The target was the SMI1-KNR4 cell-wall protein from Thermoactinomycetaceae.

Target sequence: MKWRRKYPKLTVKEVKEKLKPLNQTFPPIFYEWMAEYHQAELEDWIEIETEVDDRVFHRVFSLEQMVNLHQDDVDNDEGFEKIYPFAWDGGKNNFCFDYRDPKRPWIIFMDTDYFISYNPEAAEKVCRTFEEFLAILNEQITP

Starting minibinder: MRRKPTKEEIEIFNEMRRELRDLLRSGNPTEEQLEEIARRLGEGLPEEFREYARIMVERRLRRR

Computed backbone of the complex, before any changes:
């Protein structure tokens, strides 16, 4: 599997500046990854295992989308203050950072289609760290 | 339009998702196996959610 669309690489400084409104510190490797892969799109899609199902990964949000989607979630519902979408299936369902427990963050999947939308209790765990998430991606995606 | 599911309803959906995933990983499930999963999910849910069991199975299969 390969990336079909990638946008010009940003600096880590630019990524940090654009994500500053989230008021959340992400792992250093995430800033580096978003600098390269913001708005990126796979030529097709891959499956990533969660604790519940195999879920589709297709696209990476822009930095503006990441900020706006988080703000929309916070504005319209409770419990999303520490849930930060960064990629999606090409439809309505997102991969997110979950910082609700700052000592034990997770990478999760949020399904918004099947009656469990907008419910943080329905978050599906993927893995504990973004480094682990990238390892999962790199098993299926070639540079 | 649609209300949020309860914790119990989420758990029913999740259990059925896991079962569907396991069937798809193990081979090509029969129509009868798929209908049985949808029927069992519908029995654990209020009438307003029963169509979603069928839709969930159908959408998951389109991804094959």
């Amino acid at each position: 599997m390969k990336w079909r669309r990638k946008y010009p690489k940003l600096t880590v400084k630019e990524v940090k500046e654009k994500l500053k409104p989230l008021n959340q510190t992400f792992p250093p490797i995430f800033y580096e990854w978003m600098a390269e892969y913001h708005q990126a799109e796979l030529e097709d899609w891959i499956e990533i295992e969660t604790e519940v199902d195999d879920r589709v990964f297709h696209r990476v949000f822009s930095l503006e989308q990441m900020v706006n989607l988080h703000q929309d979630d916070v504005d319209n519902d409770e419990g999303f203050e520490k849930i930060y979408p960064f990629a999606w299936d090409g439809g309505k369902n997102n991969f997110c950072f979950d910082y609700r427990d700052p000592k034990r963050p997770w990478i999760i999947f949020m399904d918004t289609d099947y009656f469990i939308s907008y419910n943080p209790e329905a978050a599906e765990k993927v893995c504990r760290t973004f480094e682990e998430f990238l390892a999962i991606l790199n098993e299926q995606i070639t540079p | 339009m649609r209300r949020k599911p309860t914790k119990e309803e989420i758990e029913i959906f999740n259990e059925m998702r896991r079962e569907l995933r396991d069937l798809l990983r193990s081979g090509n499930p029969t129509e009868e196996q798929l209908e049985e999963i949808a029927r069992r999910l519908g029995e654990g849910l209020p009438e307003e959610f029963r169509e979603y069991a069928r839709i969930m199975v159908e959408r998951r299969l389109r991804r094959r």

None of these binders was made or tested; every structure and binding effect is a prediction.

## Variant 1

We began with R2P, P5A, R59H and R60A, and predicted affinity stayed about the same. The binder's P5 had rested on target F115, whereas alanine only grazed I116 and N119. R60A removed salt bridges to target D53 and D54, but binder R63 picked up D53, perhaps compensating. The starting design remained the parent, the one on which new mutations were made.

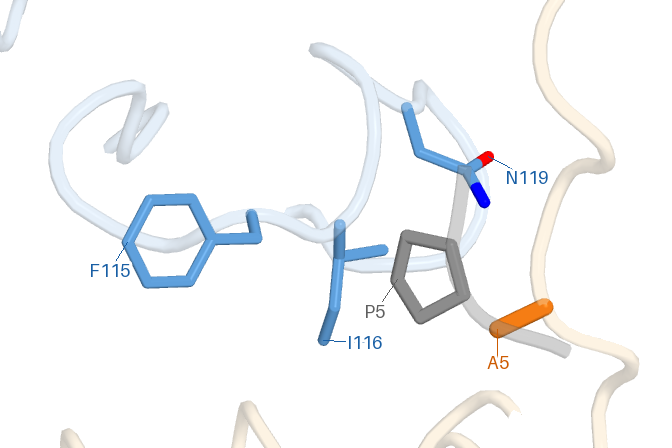
P5A near target F115, I116 and N119, with the old side chain gray, the new one orange and target residues blue. These views use one predicted model apiece and draw its polar contacts as dashes; some don't hold up in repeat predictions, and the text doesn't count them.

## Variant 2

With K4M, R18A, R59W and R63L, the binder was predicted to bind far worse. In the parent, K4 and R63 had formed salt bridges with target D77 and E47, and R18 had leaned on target V52. The variant could not be placed reliably, but stripping positive charge from a binder facing an acidic surface was a plausible cause.

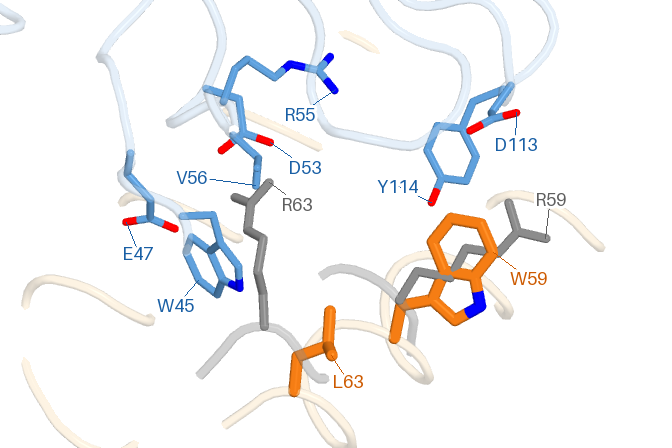
R63L and R59W laid onto the parent's pose, near target W45, E47, V56 and D113.

## Variant 3

I10L, Y52V and M56Q together weakened the modelled interaction. The parent's I10 had touched target A122, and its Y52, on helix 3, had lain against target Y114 and F115. Valine probably could not cover those rings as tyrosine had, though the new arrangement was uncertain.

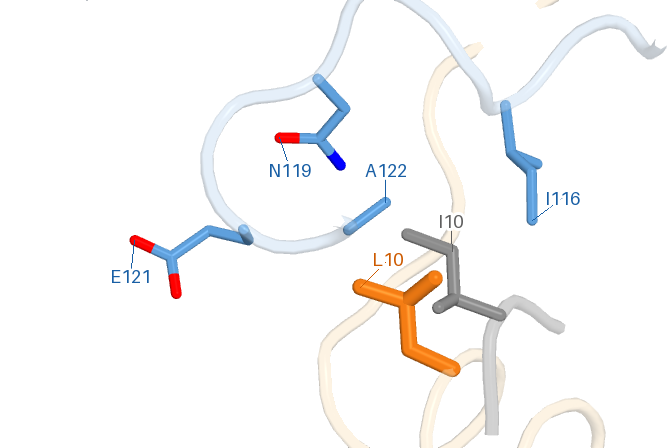
I10L beside target I116, N119, E121 and A122.

## Variant 4

Next came K7L, N14L and R17F, and predicted affinity was far lower. The parent's R17, on helix 1, had formed salt bridges with target D53 and D111, while N14 touched target V52. No dependable pose emerged, but phenylalanine would presumably have left those carboxylates without their positive partner.

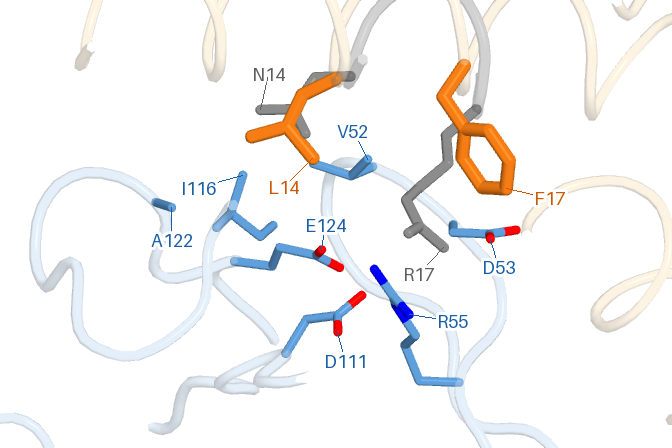
R17F and N14L laid onto the parent's pose, near target V52, D53 and D111.

## Variant 5

R18Q, E48V and Y52F made a variant much less likely to bind, by the model. The parent's R18 had contacted target V52, its Y52 had met target Y114 and F115, and its E48 had no lasting partner. Losing the arginine or the tyrosine hydroxyl may have mattered, but without a trustworthy pose the contacts could not settle it.

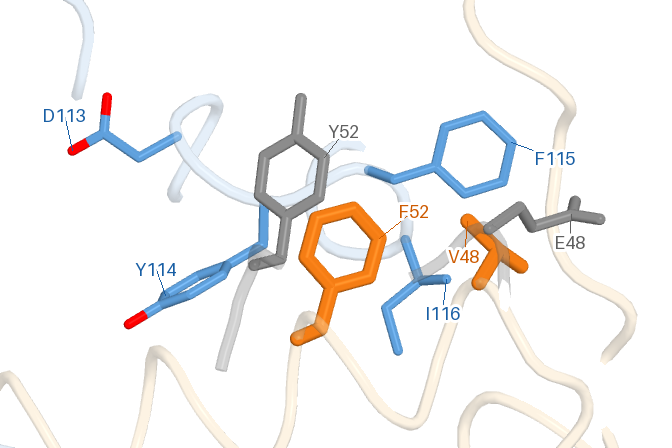
Y52F and E48V with target D113, Y114, F115 and I116.

## Variant 6

The pair R17K and R21L was expected to hurt badly. Binder R21 had made a salt bridge to target E49 and a hydrogen bond to the T50 backbone, both impossible for a leucine side chain. Lysine kept the charge at binder position 17 but lacked arginine's broad, forked head for bridging carboxylates. Either loss could have contributed, and the variant's placement was unresolved.

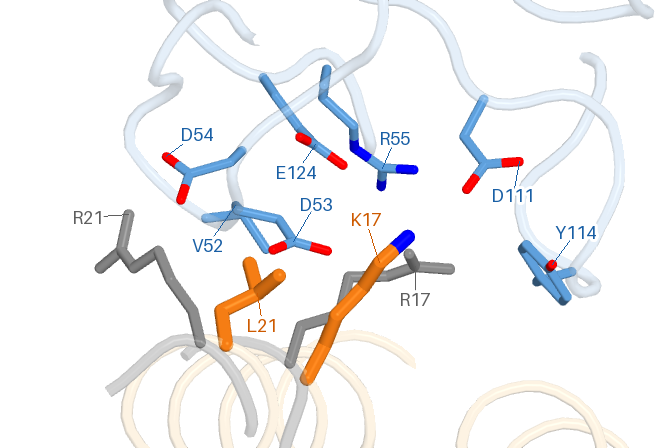
R17K and R21L laid onto the parent's pose, near target D53, D54 and D111.

## Variant 7

With N14H and P29A, the binder was predicted to bind better. Histidine kept the asparagine's contact with target V52 and also reached A122, although binder R60 lost its salt bridge to target D54. Position 29 made no lasting contact either way, so the larger ring at 14 seemed the likelier contributor, though it was never tried alone. Both mutations entered the new parent.

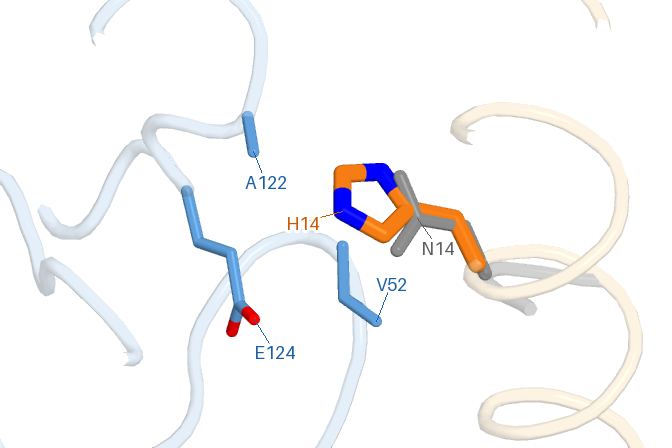
N14H beside target V52, A122 and E124.

## Variant 8

E15Q, F49L and R60A strengthened the modelled interaction, and all were carried forward. Binder positions 15 and 49 had no persistent contact before or after. As R60 gave up target D53, binder R63 again took it over, letting go of target E47, D54 and V56. That suggested R60 was dispensable, but did not explain the gain.

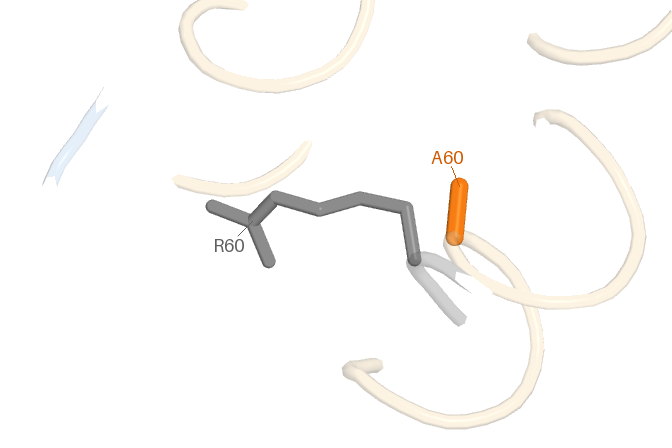
R60A, with the old binder laid onto the new pose and no target residue near enough to draw.

## Variant 9

For K4R, R17L and R59K, predicted affinity fell steeply. Leucine still touched target V52 but lost the salt bridges to D53 and D111. The binder's R4 left target D77 for Y118 and N119, and K59 dropped the bridge that R59 had been making to target D113. The binder also shifted, plausibly because its charged anchors had gone.

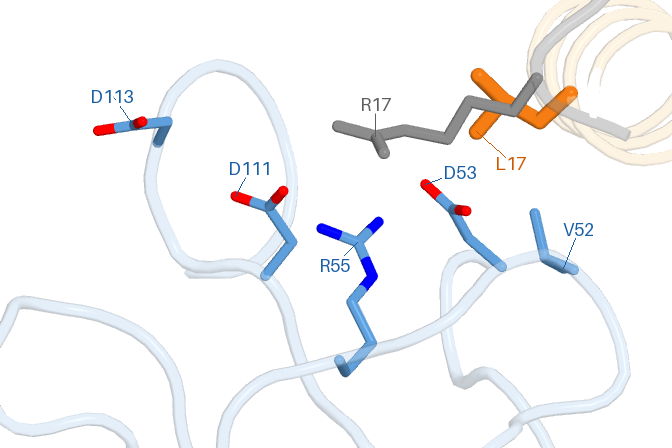
R17L among target V52, D53, R55, D111 and D113.

## Variant 10

M1F, R17T and R21Q left the modelled interaction much weaker. The parent's M1 had lain on target Y114 and F115, while R17 and R21 paired with target D53, D111 and E49. Threonine and glutamine can form hydrogen bonds but carry no charge, so polarity alone seemed insufficient here. The model found no convincing placement.

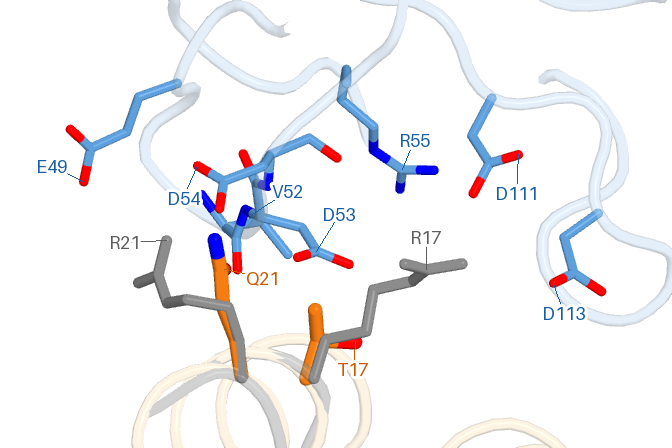
R17T and R21Q laid onto the parent's pose, near target E49, D53 and D111.

## Variant 11

P5A with R59E was expected neither to help nor to hurt, and the parent stayed. Alanine brushed target F115, I116 and N119 just as proline had. The charge reversal at binder position 59 exchanged a salt bridge with target D113 for packing and a hydrogen bond with Y114, apparently an even trade.

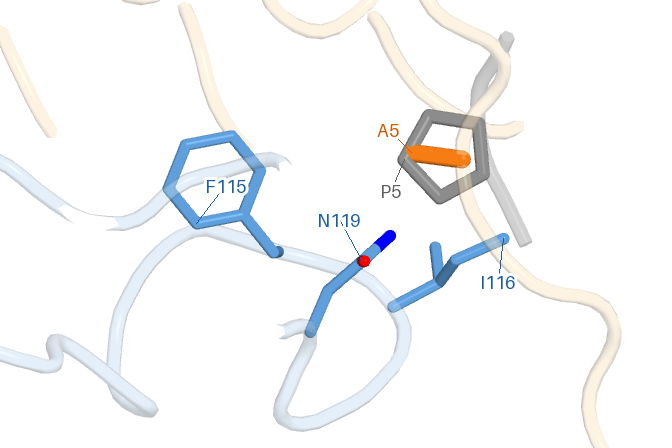
P5A beside target F115, I116 and N119.

## Variant 12

The variant carrying R17Y, I37V and M56F was predicted to bind far worse. Tyrosine kept contact with target V52 but forfeited the salt bridges to D53 and D111. Binder F56 gained a contact with target Y114, and V37 stayed off the interface. Extra aromatic packing seemingly could not make up for the missing charge pairs.

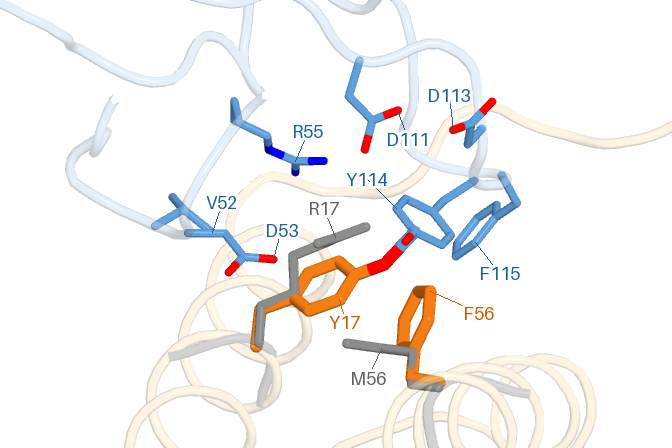
R17Y and M56F with target V52, D53, D111 and Y114.

## Variant 13

After K4Y and M56V, predicted affinity was much lower. In the binder's N-terminal loop, tyrosine settled against target S117, and the lysine's salt bridge to target D77 disappeared. That loss was the visible suspect. Binder position 56 had no stable target contact in either design, but valine suits helices poorly and might have unsettled helix 3.

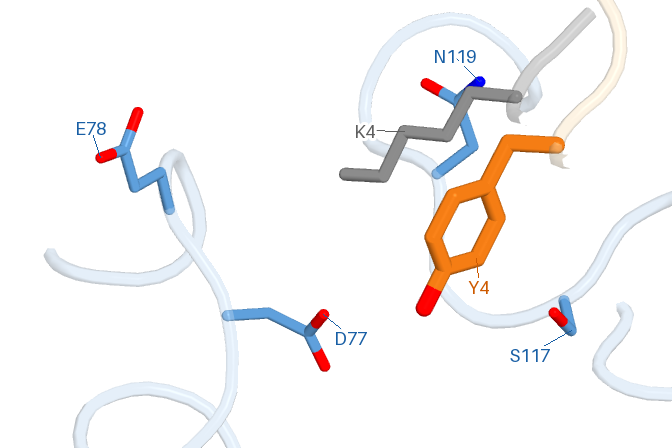
K4Y near target D77, E78, S117 and N119.

## Variant 14

P5A and R54E left the modelled interaction essentially unchanged, and neither was kept. Alanine sat against target F115, which proline had only skimmed in this parent. Binder position 54 did not engage the target with either charge, which probably explained why the reversal was tolerated.

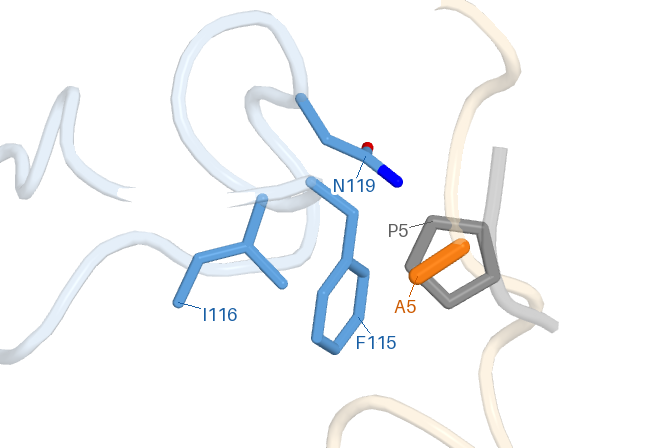
P5A with target F115, I116 and N119.

## Variant 15

Combining P5V, K7R, H14D and Y52V made binding far less likely, by the model. The parent's H14 had spanned target V52 and A122, and aspartate would have put a shorter, negative side chain near target E124. Y52V again removed the ring that met target Y114 and F115. With the pose in doubt, both explanations remained tentative.

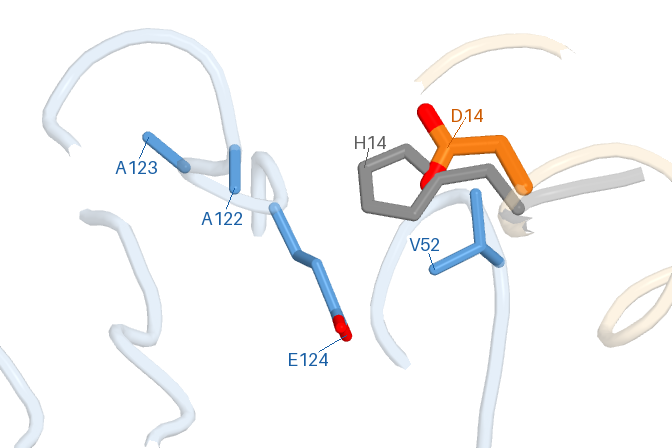
H14D near target V52, A122, A123 and E124.

## Variant 16

R2P, F13Y, S26A and R59E raised predicted affinity, and all were kept. The binder's F13 had rested on target F115; tyrosine held that contact, extended it to Y114 and I116, and hydrogen-bonded to D111. Binder E59 made a hydrogen bond to target Y114 despite the like charge of nearby D113, while P2 and A26 made no lasting contact. Since R2P and R59E had appeared in neutral variants, F13Y was the most plausible contributor, though no variant isolated it.

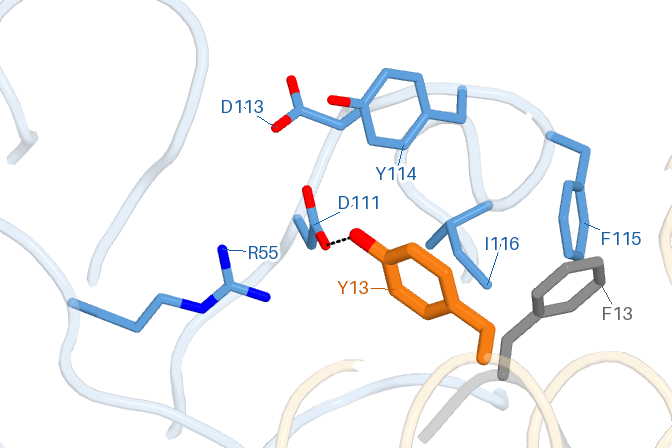
F13Y among target D111, Y114, F115 and I116.

## What the target wanted

Variant 16 was the best design overall, predicted to bind far better than the start. It carried R2P, F13Y, N14H, E15Q, S26A, P29A, F49L, R59E and R60A.

Final sequence: MPRKPTKEEIEIYHQMRRELRDLLRAGNATEEQLEEIARRLGEGLPEELREYARIMVEEALRRR

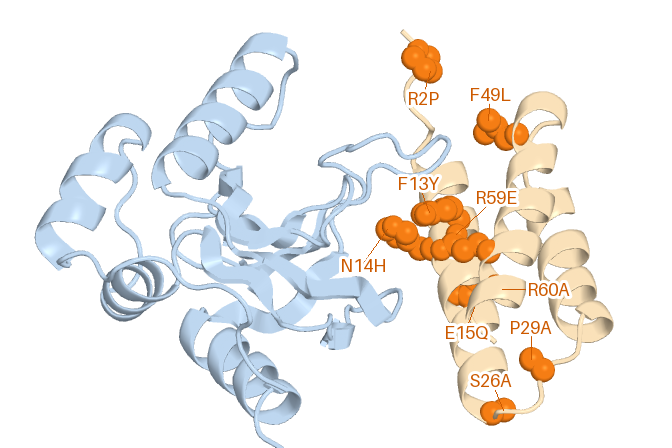
The final complex, with the target pale blue, the binder pale orange and side chains that differ from the start as orange spheres.

The predictions favored positive side chains aimed at particular target carboxylates. On the binder's helix 1, R17 paired with target D53, D111 and D113, while R21 and R25 met target E49 and D54. Near the binder's ends, K4 held target D77 and R63 held target D53. Placement seemed to matter more than total charge, since the best design did without R59 and R60.

They also favored rings with polar groups. Binder Y13 and Y52 covered target Y114 and F115, with the Y13 hydroxyl reaching target D111, and binder H14 lay across target V52 and A122. The binder's nonpolar L49, I55 and M56 completed the packing around the target's aromatic pair.

Above all, the predictions argued against replacing binder R17: every variant that did so, even with lysine, was expected to bind far worse. Variants changing binder K4, R18, R21, Y52 or M56, or putting aspartate at 14, also lost predicted affinity. These mutations always came in company, so individual blame stayed uncertain, but the favored course was to keep those residues and add packing and hydrogen bonds beside them.